# Side-chain replacements in a minibinder for a putative zinc protease domain

The starting design is a helical minibinder of 64 residues that rests its second and third helices against its target, a putative ATP-dependent zinc protease domain-containing protein from the PVC group. All structures here are computed, and every effect on binding comes from calculation rather than experiment.

Target sequence: MPEPTHQLITIGWREYVALPEWGITRLRAKIDTGARTSAIDVPEIEELPDDRIRFEVVLNHGPRRRARIVEADVVRTTKVKPSTGEKQERIVCQTPMILAGQTTSIEISLVCRRRMQSRMLVGRSALAEHFLVDAARTFLHPPASGVRP

Starting binder sequence: QDPEAREFVKIVRELLYYAKKYPEDESRYYDAIARLSEEVNARRKEEGLELVDDEEEIDEFLAQ

Computed backbone of the complex, before any changes:
């Protein structure tokens, strides 16, 4: 385990991240220090036996919509009951995230039926000991070009 | 073919070109791409149209 450092990496309040085990190489995310747990919007979730789930991760939104089916272990679940809606489960998984060149294991909740303006939010637990957020800037760590000569 | 989607791709590729050419302003060009995508898709979603995708365009551009 790398030691936490006193030199935290500064990121903007919007950045691109990768979720490599889920096949996402570039995903625009908003940093949300008001939330402990990160979140990602997925179209639907199927519960499986043995505390596992299957869900679709959208890889693109264009006319040739592509998605990957992911099966993952459930770390925990929480039921949330919106005041005007049906009870909604919040299923939490764990997966590596790459942000600003740092790979960290994060907990991330799955939000179903598009309730988020951003497709992904990065919460405090993913930021702690790794990142400082510059509220005035975005994309301080934009995607790098491919292999350079 | 969808002329708005075609124009969107053209604009995004131009912004990516400038992001590469002017690295000191790179974050502003990526911010412009993000804002454009959100504005276009907000209207297309309201009209029931298929969404456009800047993330795939970025991947294709950087693979060159």
């Amino acid at each position: 385990m790398p030691e936490p450092t006193h030199q935290l990496i500064t990121i903007g309040w919007r950045e691109y991240v990768a979720l490599p085990e889920w096949g996402i190489t570039r995903l625009r995310a908003k940093i949300d220090t008001g939330a402990r747990t990160s979140a990602i919007d997925v179209p639907e979730i199927e519960e499986l036996p043995d505390d596992r789930i299957r869900f679709e991760v959208v890889l693109n939104h264009g006319p040739r919509r592509r998605a990957r089916i992911v099966e993952a272990d459930v770390v925990r679940t929480t039921k949330v009951k919106p005041s005007t809606g049906e009870k909604q489960e919040r299923i939490v998984c764990q997966t590596p995230m790459i942000l600003a060149g740092q790979t960290t294991s994060i907990e991330i909740s799955l939000v179903c039926r598009r309730r988020m303006q951003s497709r992904m939010l990065v919460g405090r637990s993913a930021l702690a000991e790794h990142f400082l957020v510059d509220a005035a800037r975005t994309f301080l760590h934009p995607p790098a070009s491919g292999v350079r000569p | 073919q969808d002329p708005e989607a075609r124009e969107f791709v053209k604009i995004v590729r131009e912004l990516l070109y400038y992001a590469k050419k002017y690295p000191e302003d790179e974050s502003r060009y990526y911010d412009a791409i993000a804002r454009l995508s959100e504005e276009v898709n907000a209207r297309r979603k309201e009209e029931g149209l298929e969404l456009v995708d800047d993330e795939e365009e970025i991947d294709e551009f950087l693979a060159q």

On the binder's helix 2, Tyr30 nestles among target Tyr16, Phe139, Pro142 and Pro143. On helix 3, Leu62 touches target Pro143. The binder's Glu38, Asp54, Glu55 and Asp59 form salt bridges with target Arg14, Arg28, Arg119 and Arg26, respectively.

Each candidate carries replacements in the binder and is compared with the template, the best design so far.

## Candidate 1

Do Tyr30Phe, Glu55Ile and Leu62Tyr leave binding intact?

Prediction: No, they impair it severely, and no reliable complex emerges. Position 30 gives up its hydroxyl, position 55 loses the charge that paired with target Arg119, and position 62 brings a bulkier ring to target Pro143. Any of these could be responsible.

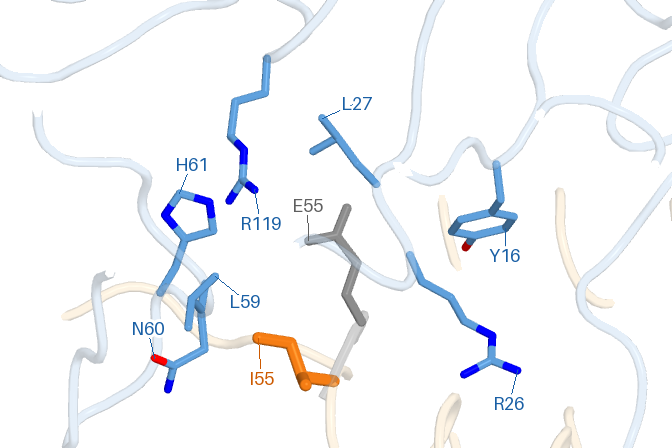
Glu55Ile, overlaid on the earlier pose near target Arg26, Asn60 and Arg119, with the old side chain gray, the new one orange and target residues blue. Dashes in these pictures mark polar contacts in a single prediction; only those that persist from model to model count as bonds in the text.

## Candidate 2

Does Asp54Glu compromise recognition of the target?

Prediction: No, recognition improves. This helix 3 residue keeps its salt bridge to target Arg28 and adds a hydrogen bond to target Tyr16, probably because the extra methylene extends its reach. Elsewhere, binder Asp31 and Glu38 gain salt bridges to target Arg14 and Lys30, respectively. This becomes the template.

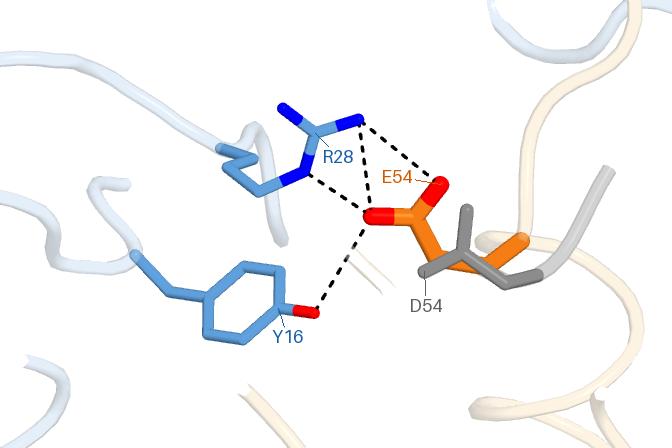
Asp54Glu with target Tyr16 and Arg28.

## Candidate 3

How do Glu55Tyr, Glu56His and Phe61Ser alter the interaction with the target?

Prediction: It is greatly diminished, with no dependable pose. In the template, Glu55 now pairs with target Arg26 and Glu56 hydrogen-bonds to target Asn60. Removing these acids may weaken attraction to an arginine-rich surface. Phe61 has no consistent target contact but could support the binder's fold.

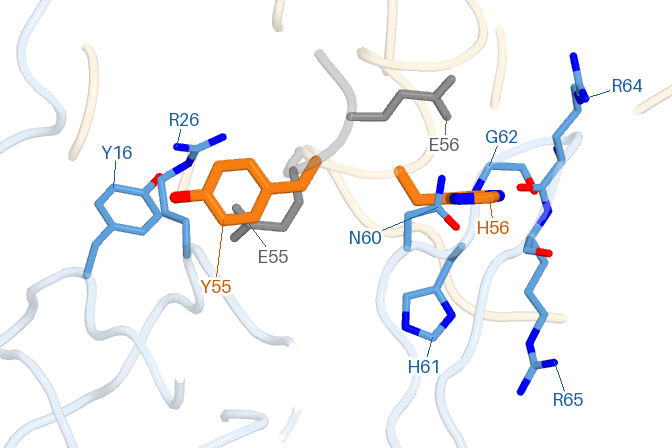
Glu55Tyr and Glu56His, overlaid on the earlier pose near target Arg26, Asn60 and Arg64.

## Candidate 4

Are Tyr30Leu, Lys45Leu and Leu62Ala likely to harm binding?

Prediction: Yes, they are likely very harmful, and the binder's placement becomes uncertain. The smaller side chains at 30 and 62 would cover less of the patch around target Pro143. Leucine also cannot reproduce the hydrogen bond from Lys45 to the backbone of target Met116.

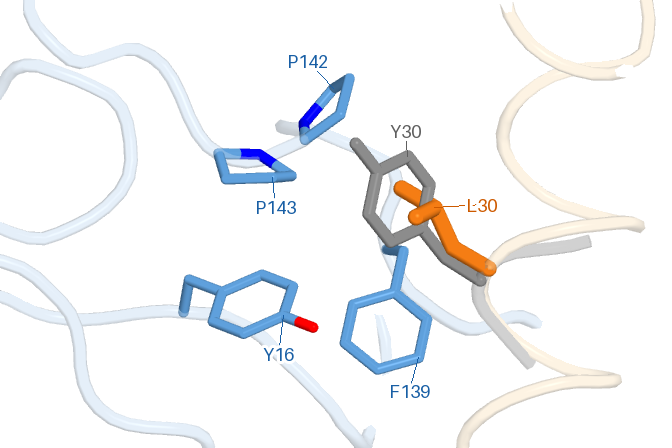
Tyr30Leu with target Tyr16, Phe139, Pro142 and Pro143.

## Candidate 5

Do Glu54Asp and Glu57Leu leave binding intact?

Prediction: No, they impair it. Asp54 still pairs with target Arg28 but loses the hydrogen bond to target Tyr16, and the other salt bridges gained in candidate 2 disappear. Position 57 has no lasting target contact in either form, so the shorter acid at 54 is the likelier cause.

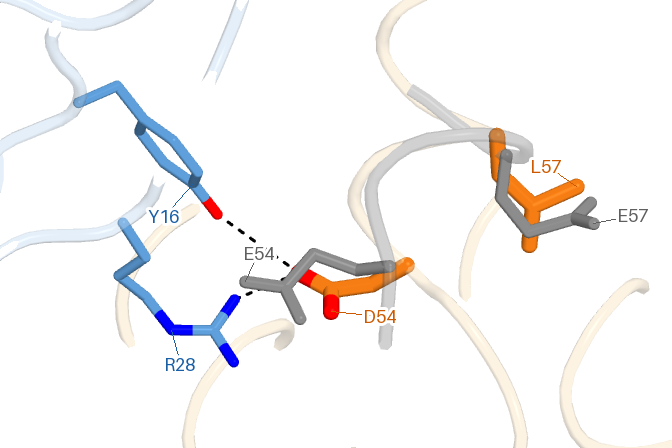
Glu54Asp and Glu57Leu, shown with target Tyr16 and Arg28.

## Candidate 6

Do Tyr30His and Asp53Glu compromise recognition?

Prediction: Yes, severely, and no trustworthy pose is found. Histidine offers a smaller, more polar ring to the target's aromatic and proline patch. In the binder's loop, lengthening Asp53 may disturb its fit against target Asn60 and its hydrogen bond to the backbone of target His61.

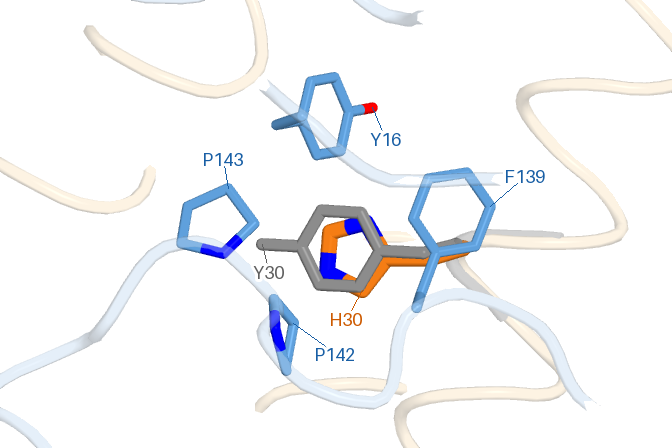
Tyr30His, overlaid on the earlier pose among target Tyr16, Phe139, Pro142 and Pro143.

## Candidate 7

How do Lys20Arg, Lys45Arg and Glu54Pro alter the interaction?

Prediction: It is sharply diminished, leaving no credible complex. The arginines preserve charge, though the one at 45 changes the group that bonded to target Met116. Proline is the more drastic replacement, removing the carboxylate that engaged target Tyr16 and Arg28 and constraining the backbone of helix 3.

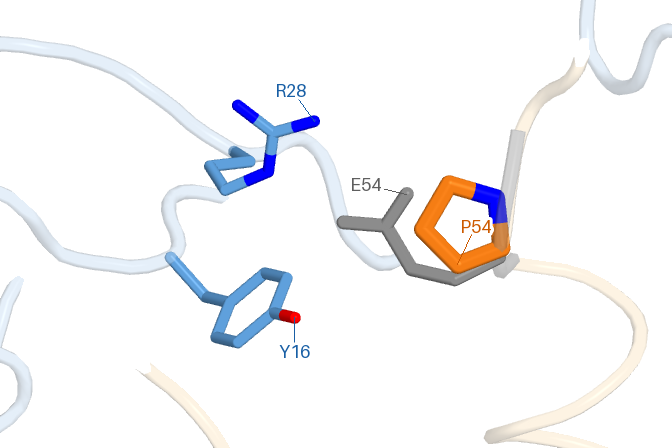
Glu54Pro, overlaid on the earlier pose beside target Tyr16 and Arg28.

## Candidate 8

Are Glu54Tyr and Glu55Arg likely to harm binding?

Prediction: Yes, badly, and the binder has no reliable placement. The original glutamates pair with target Arg28 and Arg26. Neither replacement can maintain those salt bridges, and Arg55 may repel its former partner.

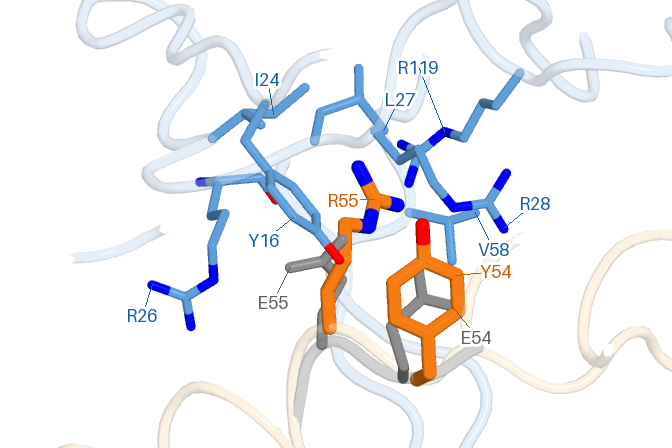
Glu54Tyr and Glu55Arg, overlaid on the earlier pose near target Tyr16, Arg26 and Arg28.

## Candidate 9

Does Glu54Tyr alone leave binding intact?

Prediction: No, it impairs binding severely, again without a dependable pose. This replacement is therefore damaging even with Glu55 retained. Tyrosine can hydrogen-bond, but its bulky, neutral ring seems a poor substitute for an acid beside target Arg28.

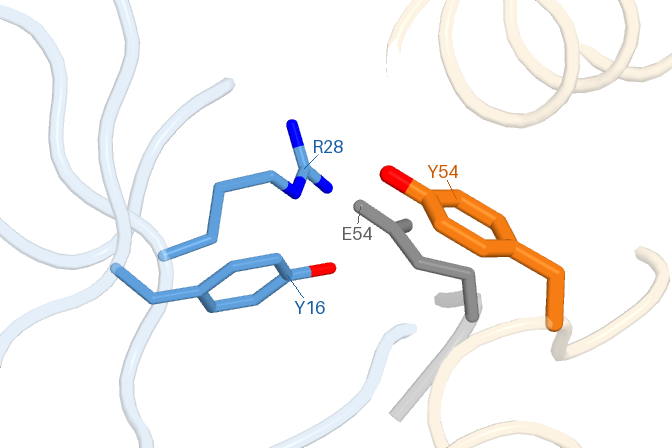
Glu54Tyr with target Tyr16 and Arg28.

## Candidate 10

Do Tyr30Arg, Lys45Glu and Glu54Asp compromise recognition?

Prediction: Yes, greatly, and the complex becomes uncertain. Arg30 brings charge to a largely nonpolar patch, while Glu45 cannot donate lysine's hydrogen bond to target Met116. Asp54 allowed a pose in candidate 5, so it probably does not explain the whole loss.

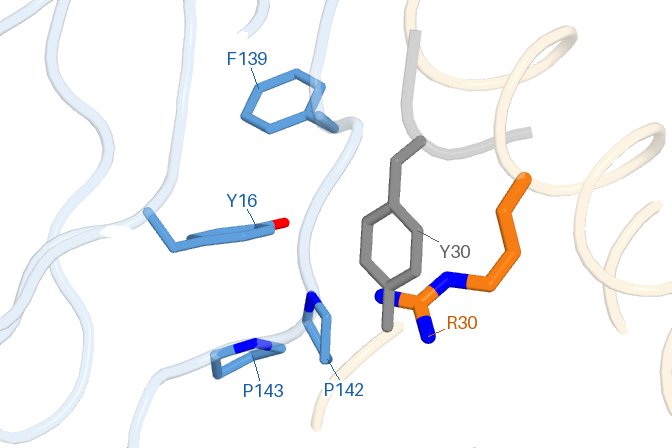
Tyr30Arg with target Tyr16, Phe139, Pro142 and Pro143.

## Candidate 11

How do Glu26Ala and Asp31Thr alter the interaction?

Prediction: It is greatly enhanced. On helix 2, Ala26 only grazes target Pro142, where glutamate rested. Thr31 gives up the salt bridge to target Arg14 but hydrogen-bonds to both the side chain and backbone of target Thr138. Binder Ser27 gains hydrogen bonds to the backbone of target Thr138 and Phe139, and touches Leu140.

Small, neutral side chains may let the helix fit this loop more snugly, though neither replacement is tested alone. Both enter the template.

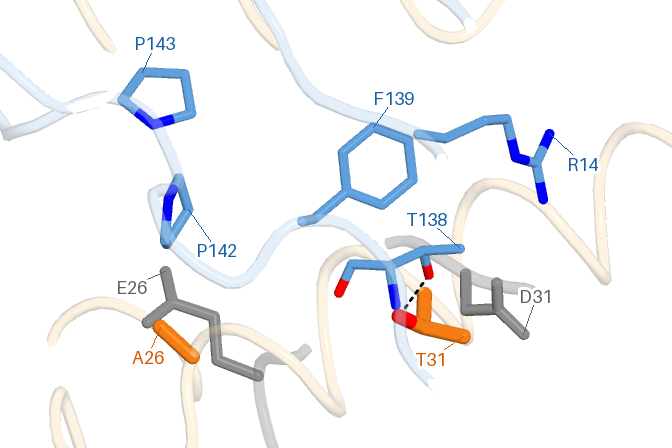
Glu26Ala and Asp31Thr with target Arg14, Thr138, Phe139 and Pro142.

## Candidate 12

Is Ala34Gly likely to harm binding?

Prediction: Yes, it is likely very harmful, and no convincing pose remains. Alanine's methyl group lies against target Phe139. Glycine removes that contact and may also loosen helix 2.

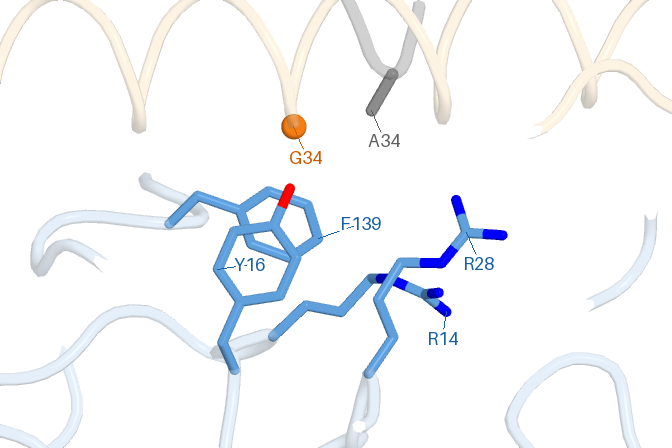
Ala34Gly near target Arg14, Arg28 and Phe139.

## Candidate 13

Do Leu51Lys and Leu62His leave binding intact?

Prediction: No, they impair it greatly. Lys51, like leucine, only skims the target loop from His61 to Pro63. His62 still meets target Pro143 and reaches Ser145, but the backbone hydrogen bond to target Gly146 is gone. Binder Glu54 also loses a hydrogen bond it makes to target His61 in this template. A polar ring may suit the proline less well than leucine does.

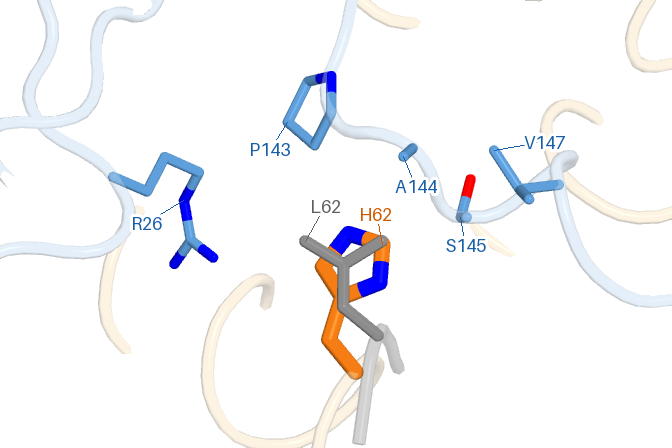
Leu62His with target Pro143, Ala144 and Ser145.

## Candidate 14

Do Glu38Trp and Leu62Ile compromise recognition?

Prediction: Yes, severely, with no reliable complex. Tryptophan removes the salt bridge to target Arg14 and adds considerable bulk. Isoleucine remains hydrophobic but branches nearer the backbone, which could upset helix 3 or its fit against target Pro143.

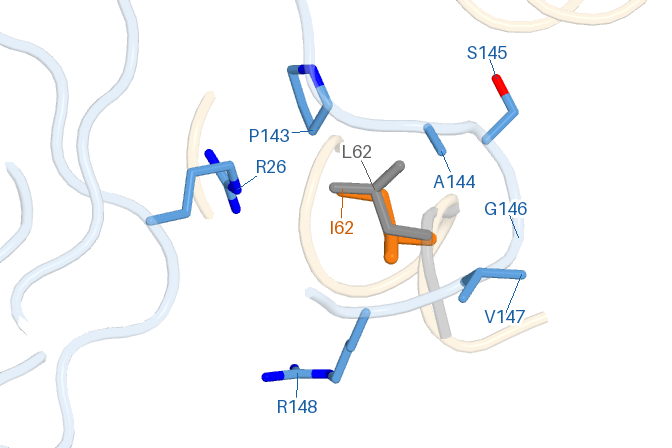
Leu62Ile near target Pro143, Ser145 and Gly146.

## Candidate 15

How do Leu51Val and Leu62Asn alter the interaction?

Prediction: It is strongly diminished. Val51 stays at the fringe of the interface, while Asn62 only brushes target Pro143 and loses the backbone bond to target Gly146. Binder Glu54 again loses its bond to target His61. Poorer nonpolar contact at 62 is a plausible contributor.

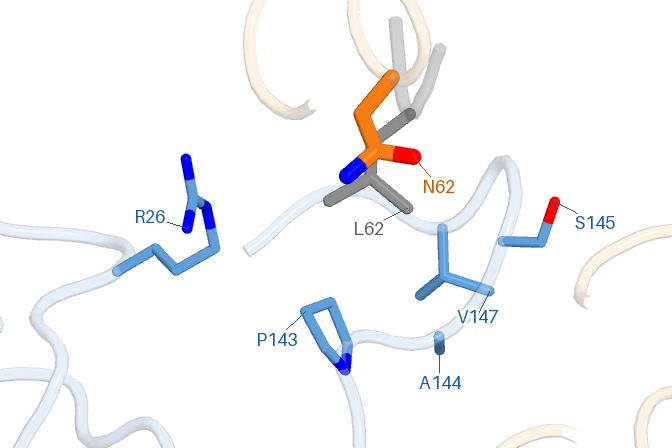
Leu62Asn near target Arg26, Pro143 and Ser145.

## Candidate 16

Are Ala34Leu, Glu56Met and Asp59Asn likely to harm binding?

Prediction: Yes, they are likely harmful. Leu34 keeps contact with target Phe139 and reaches Arg14 and Arg28. However, Met56 merely lies against target Arg64 and Asn59 hydrogen-bonds to target Arg26, where the acids formed salt bridges. The lost charge pairing may outweigh the added contact.

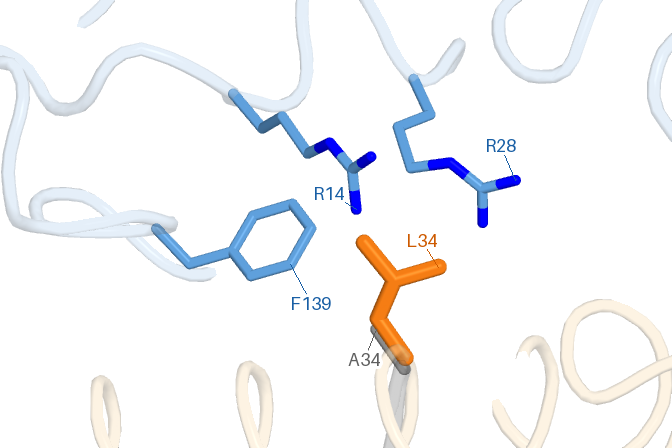
Ala34Leu with target Arg14, Arg28 and Phe139.

## Candidate 17

Do Glu55Ser, Glu56Asn and Ala63Met leave binding intact?

Prediction: No, they impair it. Glu55 bridges target Arg26 and Arg28 in this template, and Glu56 pairs with target Arg64. Ser55 and Asn56 instead form hydrogen bonds involving target Arg26, Leu59, Arg64 and Arg66, while Met63 stays peripheral. Neutral bonds apparently do not make up for the lost charges, even though binder Glu60 now pairs with target Arg64.

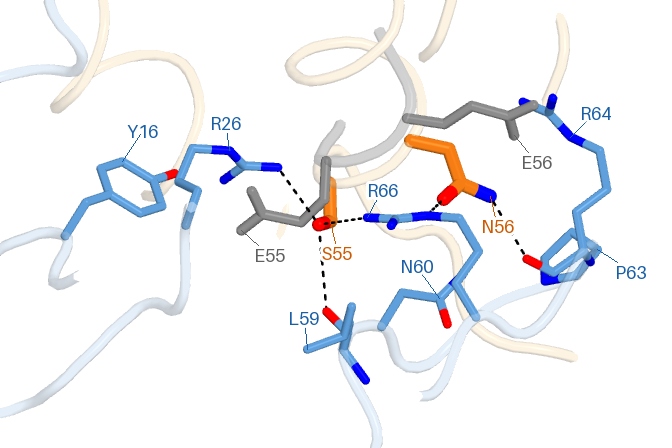
Glu55Ser and Glu56Asn with target Arg26, Leu59, Arg64 and Arg66.

## Candidate 18

Do Lys20Ala, Ala34Tyr and Leu51Asn compromise recognition?

Prediction: No, recognition improves. Tyr34 lies against target Arg14, Arg28 and Phe139 and hydrogen-bonds to Arg14, although binder Glu38 loses its salt bridge there. Asn51 turns a glancing contact into a hydrogen bond with the backbone of target His61. Position 20 stays marginal. The gain plausibly comes from 34, 51 or both, and all three replacements enter the template.

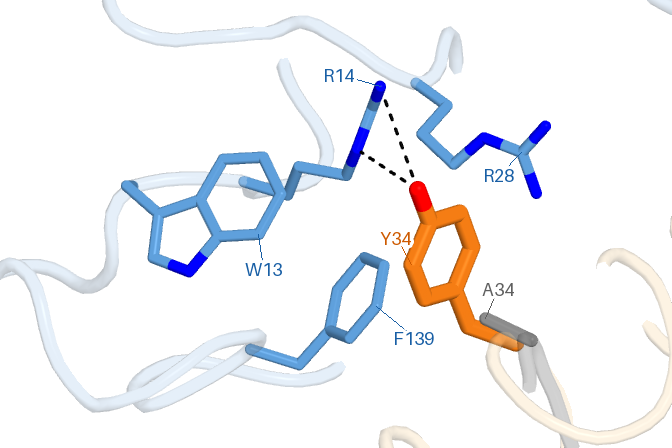
Ala34Tyr with target Trp13, Arg14, Arg28 and Phe139.

## Candidate 19

How do Asn41Ser and Leu62Phe alter the interaction?

Prediction: It is greatly diminished. Ser41 loses a faint contact with target His61, while Phe62 extends from target Pro143 to Ala144 and Ser145. Binder Asn51 and Glu55 lose close contact with target His61 and Tyr16, respectively, but other contacts form. These changes do not readily explain so large a loss.

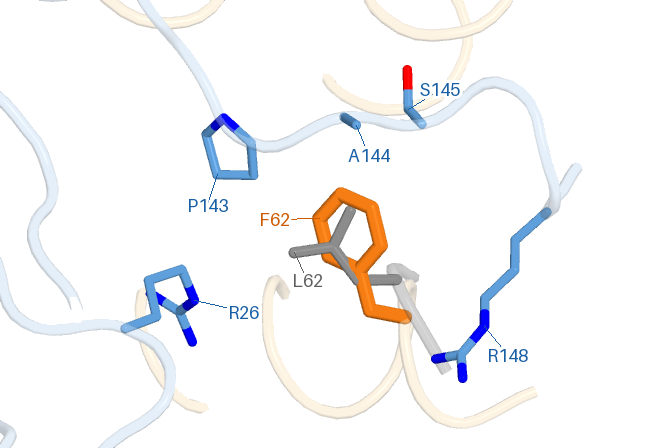
Leu62Phe with target Pro143, Ala144 and Ser145.

## The resulting design

Candidate 18 is the best overall, with a confidently modelled interface and predicted binding far better than the starting design's. It carries Lys20Ala, Glu26Ala, Asp31Thr, Ala34Tyr, Leu51Asn and Asp54Glu.

Final binder sequence: QDPEAREFVKIVRELLYYAAKYPEDASRYYTAIYRLSEEVNARRKEEGLENVDEEEEIDEFLAQ

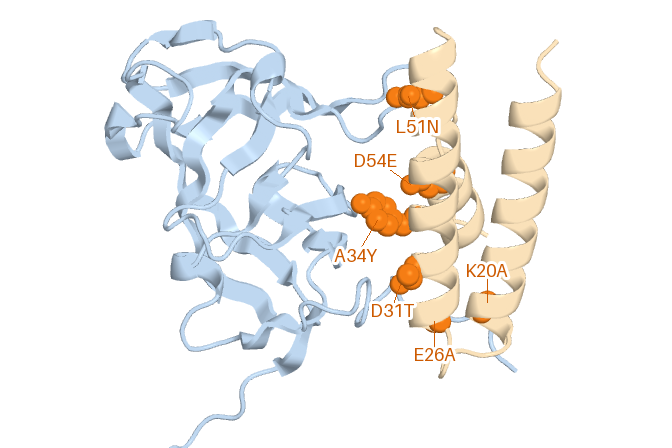
The whole final complex, with the target pale blue, the binder pale orange and the side chains that differ from the start as orange spheres.

## What this target wants from a binder

The predictions favor nonpolar contact around target Phe139 and Pro143, supplied by binder Tyr30 and Leu62. Every candidate replacing either fares far worse, though always with other replacements present. Position 34 appears to need a side chain against target Phe139, and tyrosine there also engages target Arg14 and Arg28.

Along the target's loops, the models favor compact polar side chains. Binder Ser27 and Thr31 bond to the stretch around target Thr138, with a small alanine nearby at 26. Binder Asn51 and Asp53 engage target His61 and Asn60.

On helix 3, the predictions favor acids at 54, 55, 56 and 59, facing target Arg26, Arg28, Arg64 and Arg66, with glutamate preferred to aspartate at 54. They argue most directly against tyrosine at 54 and glycine at 34, and more tentatively against trading those acids for neutral or positive side chains.